# Mutating an antibody Fv against an EFTu/EF1A C-terminal domain-containing protein

The target was a translation elongation factor EFTu/EF1A C-terminal domain-containing protein, possibly just one domain of it.

Target sequence: MIGTDENRAVLHVEVIFWSGKRKIPPSLVSGKYCPHFVVTGTTEYLGVCFLDGTECTFDTPALGNAQPLYPDTIDYAPLENNAEFLIYEGASAVGKGRVLGRTVPYKVKQQRK

Starting Fv: VH: QVQLVQSGAEVKKPGSSVKVSCKASGGTSSYIDLSWVRQAPGQGLEWMGWIISVIDRANYAQKFQGRVIITADESSNTAYMELNSLKSEDTAVYYCAKPPEPRGKVGDDGPQYAFDIWGQGTMVTVSS VL: DIVLTQTPLSLPVSLGDQASISCRSSQSLEDSAGNAYLHWYLQKPGQSPKLLIYKVSNRYSGVPDRFSGSGSGTDFTLKISRVEAEDLGVYFCSQMRYDFIATFGAGTKLELK

Computed backbone of the complex, before any changes:
């Protein structure tokens, strides 16, 4: 899907961060949390950045919206609806998630006068 | 091999602004999510911020918050750093830099969190 | 913010000497798997910085094996086993992790006696 609007789609995800992996849960609203997703049964890092989400508590589902970070060089097709993935910070799996849906970002059309 | 080519040197008066460009060329990537790093004469390196171009969201070092604006233009593969309200201590060489594109697998030990490509630098001189 | 403290700030050497540069972080640079995100750059006079070592001990492409990095947690060391003329310049340690926020040490100038 590289080079398509679908490869830029915002990923609507349910995530669980595990206790014992971090000292505090990450913030999904900071604009600074950019982990890798790794789809179950695969090994490819799929870098994303969270745009927003609900407050995270360890071992408890939270909702988030994640933007593919590298849509021009990485194929995000494996993160289809209902795909399950691990959440990596560097080489460490810190949680898991599932894709609930995908929304192609609405681009502001450049008005041509 | 990707190259980062920056705009030319600038001489500015205190209180004015400067906007430095950094164009990515070569290789197969159009990735322009660049960091900006400056170096005053005889001094160390200071990270200023970076941009996530796909969501137009920049993250700034606290020291520069409110004075720096980092932007990107995907259509031209060019990133920009604008520094406002210039002071003499803003005299420095300004670099753009990037990590490698993150093609990797779990278990790989690559440099994806290090700056492997740097622009040539842009000297900005702020003097009366 | 993570603060990196380098020692020494100036390191006079003769060619052929061993050189050792220390970097201490105000916070651990490790992820939960024990990887540390401490990097080393060399800046020669009039040039841009160049990546030397990434993630503590990994030599970047083209870097000679006389350079080695070590350390963990908050304490890191760069060693040069036999200094050559091309090694002269300023060495910076740096941290950058999966949030892509970087900081640099103040630098260590490696120079001839």
């Amino acid at each position: 899907m590289i080079g398509t609007d679908e490869n830029r789609a915002v990923l609507h995800v349910e995530v669980i961060f595990w206790s014992g992996k971090r000292k505090i849960p990450p913030s999904l609203v900071s604009g600074k949390y950019c982990p890798h997703f790794v789809v179950t049964g695969t090994t490819e890092y799929l870098g994303v950045c969270f745009l927003d989400g609900t407050e995270c508590t360890f071992d408890t589902p939270a909702l988030g919206n994640a933007q593919p970070l590298y849509p021009d060089t990485i194929d995000y097709a494996p993160l289809e609806n209902n795909a399950e993935f691990l959440i990596y910070e560097g080489a460490s799996a810190v949680g898991k998630g599932r894709v609930l849906g995908r929304t192609v970002p609405y681009k502001v059309k450049q008005q041509r006068k | 091999q990707v190259q980062l080519v920056q705009s030319g040197a600038e001489v500015k008066k205190p209180g004015s602004s400067v906007k430095v460009s950094c164009k990515a060329s070569g290789g197969t990537s159009s990735y322009i999510d660049l960091s900006w790093v400056r170096q005053a004469p005889g001094q160390g390196l200071e990270w200023m911020g970076w941009i996530i171009s796909v969501i137009d969201r920049a993250n700034y070092a606290q020291k520069f918050q409110g004075r720096v604006i980092i932007t990107a233009d995907e259509s031209s593969n060019t990133a920009y750093m604008e520094l406002n309200s210039l002071k003499s201590e803003d005299t420095a060489v300004y670099y753009c830099a990037k990590p490698p594109e993150p093609r990797g697998k779990v278990g790989d030990d690559g440099p994806q969190y290090a700056f492997d490509i740097w622009g040539q630098g842009t000297m900005v001189t702020v003097s009366s | 913010d993570i603060v990196l403290t380098q020692t020494p700030l100036s390191l006079p050497v003769s060619l052929g000497d061993q050189a050792s540069i220390s970097c201490r972080s105000s916070q651990s640079l490790e992820d939960s798997a024990g990887n540390a995100y401490l990097h080393w750059y060399l800046q020669k006079p009039g040039q841009s910085p160049k990546l030397l070592i990434y993630k503590v001990s990994n030599r970047y492409s083209g870097v000679p094996d006389r350079f080695s990095g070590s350390g963990s947690g908050t304490d890191f060391t760069l060693k040069i086993s036999r200094v050559e003329a091309e090694d002269l310049g300023v060495y910076f340690c740096s941290q950058m992790r999966y949030d892509f926020i970087a900081t640099f040490g103040a630098g260590t100038k490696l120079e001839l006696k």

Structures and binding effects were all calls made by computation, never measurements. Numbering runs sequentially along each chain; H: and L: mark the heavy and light chains, and unprefixed residues belong to the target.

In the starting model, CDR-H3 paired its backbone with Thr43 and Tyr45, resting H:Val106 against Val38, Tyr45 and Tyr88. CDR-H2 covered Cys49, Leu51 and Gln67, while the light chain reached Lys32, Glu89 and Ser92. Each trial was compared with the parent sequence, the best design up to that point.

## Trial 1: H:G104S

H:Gly104 in CDR-H3 shared a backbone hydrogen bond with Tyr45. The predicted outcome was an essentially unchanged complex. Serine packed against Tyr45 instead, perhaps offsetting the lost bond.

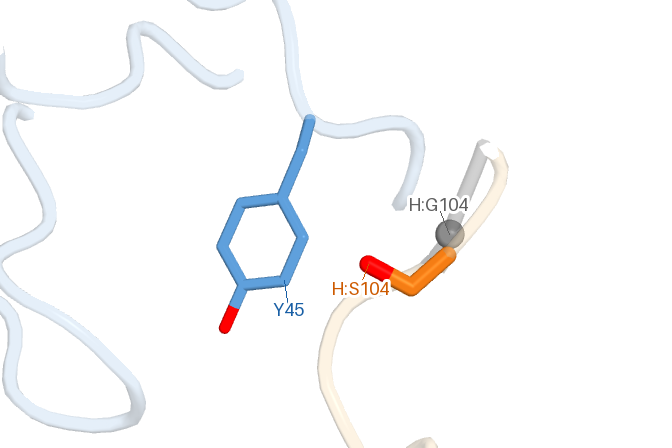
H:G104S beside Tyr45, with the old side chain gray, the new one orange and target residues blue. Dashes in these pictures mark polar contacts in a single prediction; the description keeps to bonds found in a majority of the models.

## Trial 2: L:F100Y

L:Phe100 in CDR-L3 only grazed Leu69 and Tyr70. With tyrosine there, binding was presumably maintained. It packed on Cys34 and hydrogen-bonded to Tyr70, a gain that may only have repaid the cost of stripping water from its hydroxyl.

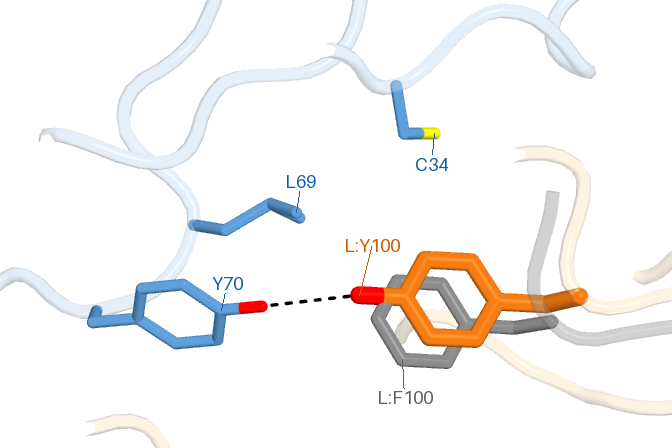
L:F100Y with Cys34, Leu69 and Tyr70.

## Trial 3: H:Y31F + H:R103K + H:Y113N

H:Tyr31 (CDR-H1) and H:Arg103 (CDR-H3) had no steady contacts, while H:Tyr113 (CDR-H3) hydrogen-bonded to His36. Our model estimated that the combination sharply diminished binding. No reliable pose emerged, and no single mutation could be blamed.

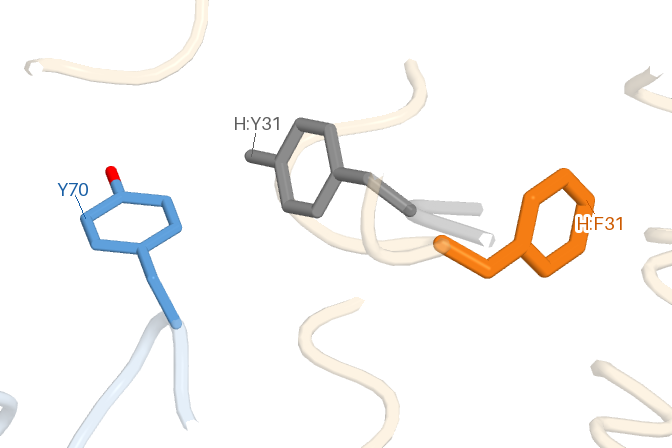
H:Y31F with Tyr70.

## Trial 4: H:Y113R

This mutation replaced only the tyrosine bonded to His36. Predicted binding deteriorated greatly against the parent sequence, again without a trustworthy pose. Arginine can donate hydrogen bonds, so the ring's shape may have been what mattered.

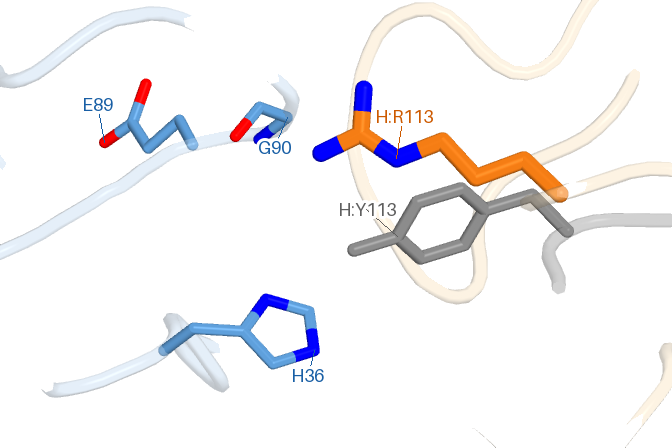
H:Y113R with His36, Glu89 and Gly90.

## Trial 5: H:G104K

Lysine replaced the glycine paired with Tyr45. The computed outcome was a complex of similar stability. The backbone bond survived, and H:Arg103 now packed on Tyr45. Since serine was also tolerated, this position apparently had room for a side chain but little use for one.

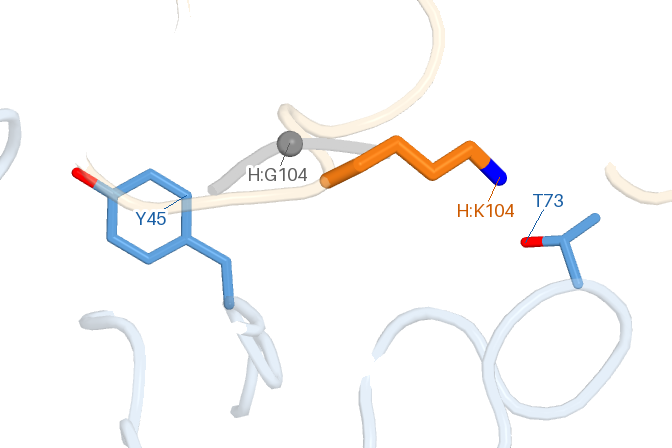
H:G104K with Tyr45 and Thr73.

## Trial 6: L:A33W

L:Ala33 in CDR-L1 lay against Ser92. With tryptophan in place, binding was presumably much reduced. The model could not place the Fv with confidence, possibly because the bulky indole did not fit against that strand.

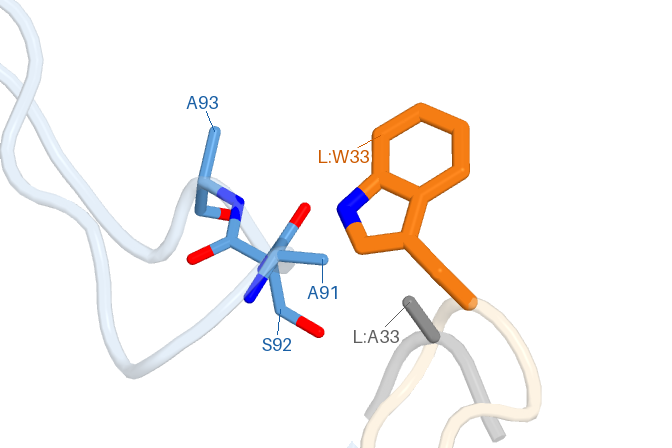
L:A33W with Ala91, Ser92 and Ala93.

## Trial 7: H:P99R

H:Pro99, at the base of CDR-H3, had no lasting target contact. Our model estimated that arginine greatly boosted binding, and it entered the parent sequence. It hydrogen-bonded to Tyr70, while H:Ile52 and H:Val54 settled on Leu69 and H:Ile55 took over Cys49 from H:Ile52. The long side chain probably reached where proline could not, though freeing the backbone may also have helped.

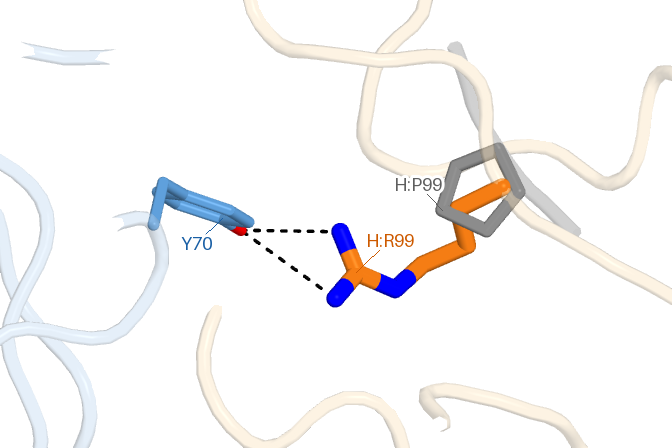
H:P99R with Tyr70.

## Trial 8: H:Y31M

In the new parent sequence, H:Tyr31 hydrogen-bonded to Arg8 and packed on Pro71. Modelled binding deteriorated with methionine. It held neither contact, and H:Ser30 lost its bond to Asp72, suggesting that a flexible, nonpolar chain supported this loop poorly.

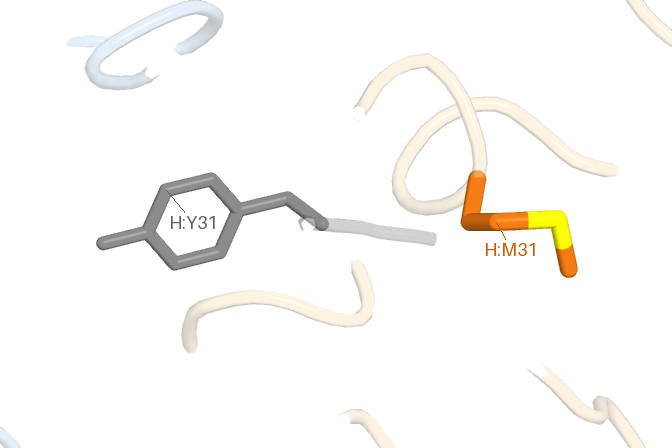
H:Y31M, with the old binder laid onto the new pose and no target residue close enough to draw.

## Trial 9: H:Y31T + L:S32K + L:Y98L

H:Tyr31 touched Arg8 and Pro71, L:Ser32 (CDR-L1) hydrogen-bonded to Ser92, and L:Tyr98 (CDR-L3) bonded to and packed on Glu89. The predicted outcome was little change in stability. Threonine kept Pro71 and leucine kept Glu89, both through packing alone, while lysine bonded to the Gly20 backbone and leaned on Lys21. Gains and losses may have cancelled.

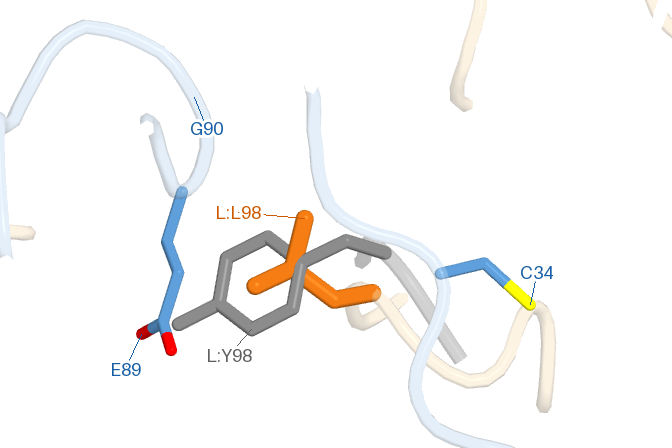
L:Y98L with Cys34, Glu89 and Gly90.

## Trial 10: H:P102S

H:Pro102 in CDR-H3 packed on Tyr70 and Ile74. With serine substituted, binding was presumably maintained. It stayed against Tyr70 and hydrogen-bonded to both that residue and His36. Losing the Ile74 packing and the bond from L:Tyr98 to Glu89 may have balanced this.

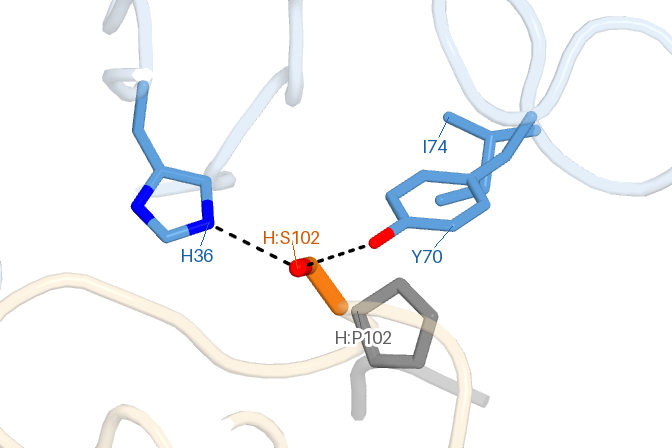
H:P102S with His36, Tyr70 and Ile74.

## Trial 11: H:A114Y

H:Ala114 in CDR-H3 made no steady contact. Our model estimated that tyrosine improved binding, so it was carried forward. It did not engage the target either, but H:Pro111 gained packing on His36 and Tyr45, and H:Arg57 on Leu51. H:Asp109, H:Gln112 and L:Asp31 lost contacts with Tyr45, His36 and Ala91, respectively. The benefit was probably indirect, through the shape of the loop.

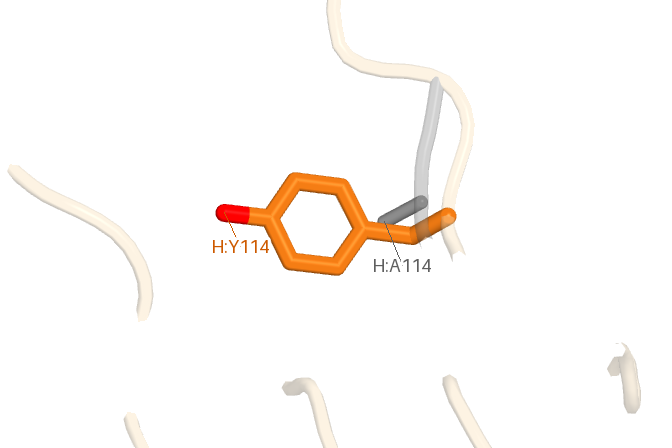
H:A114Y, with no target residue close enough to draw.

## Trial 12: H:N59L

H:Asn59 in CDR-H2 rested on Lys32. Predicted binding fell far below that of the parent sequence. Leucine still touched Lys32, but L:Tyr98 lost Arg22 and Tyr33, and H:Pro111 lost Gly90, while other heavy-chain contacts appeared. A polar amide may have suited the lysine's surroundings better, though the contacts did not explain so large a drop.

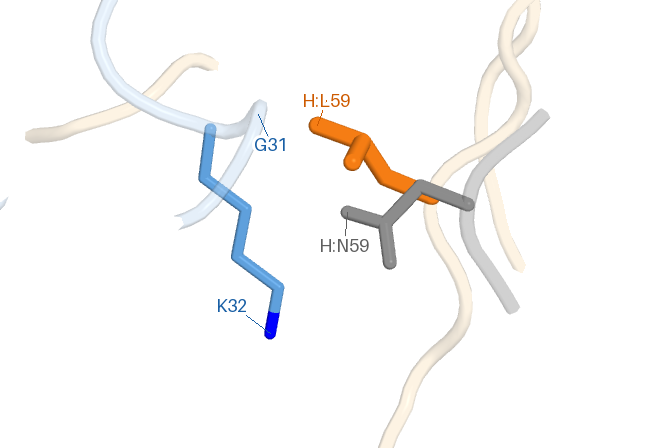
H:N59L with Gly31 and Lys32.

## Trial 13: H:S53A + H:R99L + L:A33K

The backbone of H:Ser53 (CDR-H2) bonded to Lys107, H:Arg99 bonded to Tyr70, and L:Ala33 met Ser92 through packing and a backbone bond. The computed outcome was a strongly destabilized complex. Both heavy-chain positions lost their contacts, whereas lysine kept the Ser92 bond and packed on Ala91. Given trial 7, removing the arginine was a plausible cause, but it was not isolated.

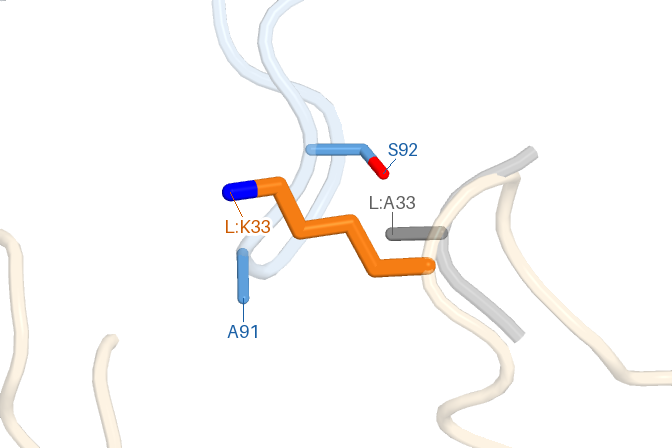
L:A33K with Ala91 and Ser92.

## Trial 14: L:I101D

L:Ile101 in CDR-L3 only brushed Lys32. With aspartate there, binding was presumably about the same. A salt bridge formed with Lys32, but H:Tyr113 lost its hold on Gly90. Charge pairs exposed to water often add little, which may have applied here.

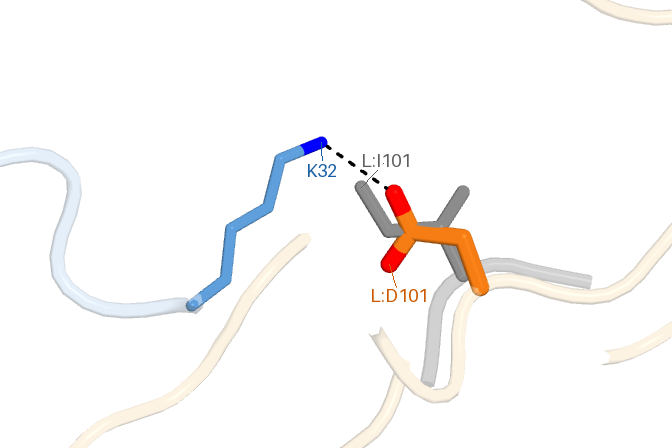
L:I101D with Lys32.

## Trial 15: H:A58T + H:P102S + L:A36S

H:Ala58 (CDR-H2) and L:Ala36 (CDR-L1) had no steady contacts, while H:Pro102 packed on Tyr70 and Ile74. Our model estimated that the combination boosted binding, and it became the parent sequence.

Of the new residues, only H:Ser102 engaged the target, bonding to His36 and Tyr70. H:Ser30 gained a bond to Arg8 and H:Tyr31 engaged Leu69 and Tyr70, while H:Arg57 released Leu51. H:P102S alone had been neutral in an earlier parent sequence, so the gain could not be assigned to one mutation.

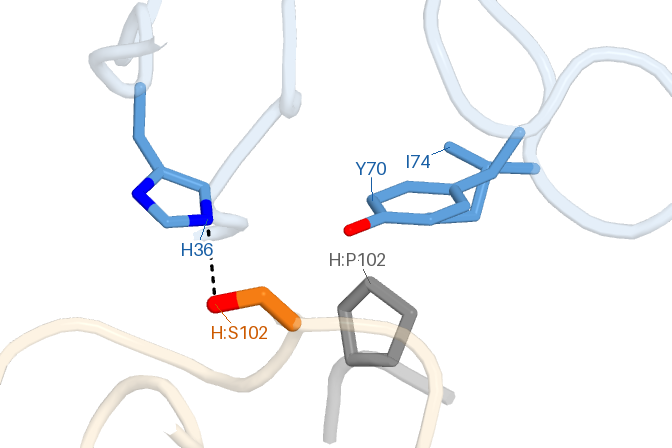
H:P102S with His36, Tyr70 and Ile74.

## The final design

The best design carried H:A58T + H:P99R + H:P102S + H:A114Y + L:A36S. It had a confidently modelled interface and was predicted to bind far better than the start.

Final Fv: VH: QVQLVQSGAEVKKPGSSVKVSCKASGGTSSYIDLSWVRQAPGQGLEWMGWIISVIDRTNYAQKFQGRVIITADESSNTAYMELNSLKSEDTAVYYCAKRPESRGKVGDDGPQYYFDIWGQGTMVTVSS VL: DIVLTQTPLSLPVSLGDQASISCRSSQSLEDSAGNSYLHWYLQKPGQSPKLLIYKVSNRYSGVPDRFSGSGSGTDFTLKISRVEAEDLGVYFCSQMRYDFIATFGAGTKLELK

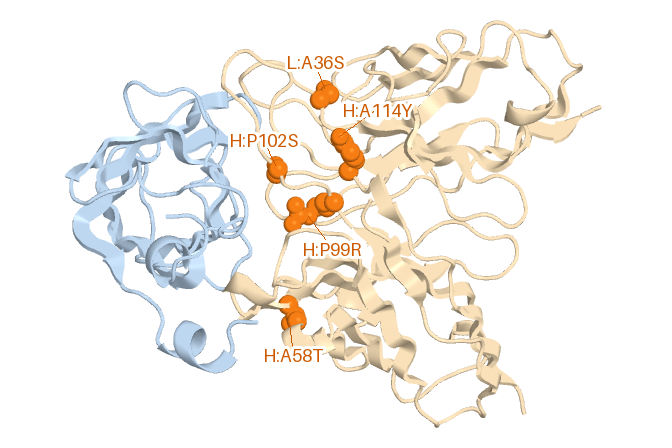
The final complex, with the target pale blue, the binder pale orange and the mutated side chains as orange spheres.

## What this target wants from a binder

The predictions favored a CDR-H3 that paired its backbone with Thr43 and Tyr45 and set the hydrophobic H:Val106 against Val38, Tyr45 and Tyr88. The Leu69 to Thr73 loop took both aliphatic packing, from H:Ile52 and H:Val54, and hydrogen bonds, from H:Ser30, H:Tyr31, H:Glu101 and H:Ser102. On the light chain, the small residues L:31 to L:33 held Ser92, and L:Tyr98 spanned Arg22, Tyr33, Cys34 and Glu89.

Arginine at H:99 and tyrosine at H:114 gave the clearest predicted gains, although neither was among the final model's main contacts, so their role may have been to shape CDR-H3. The predictions also favored keeping H:Tyr113 and H:Asn59. They argued against arginine at H:113, leucine at H:59, tryptophan at L:33 and methionine at H:31. Positions H:104, L:100 and L:101 tolerated the substitutions tried, but a new hydrogen bond or salt bridge did not by itself ensure better predicted binding.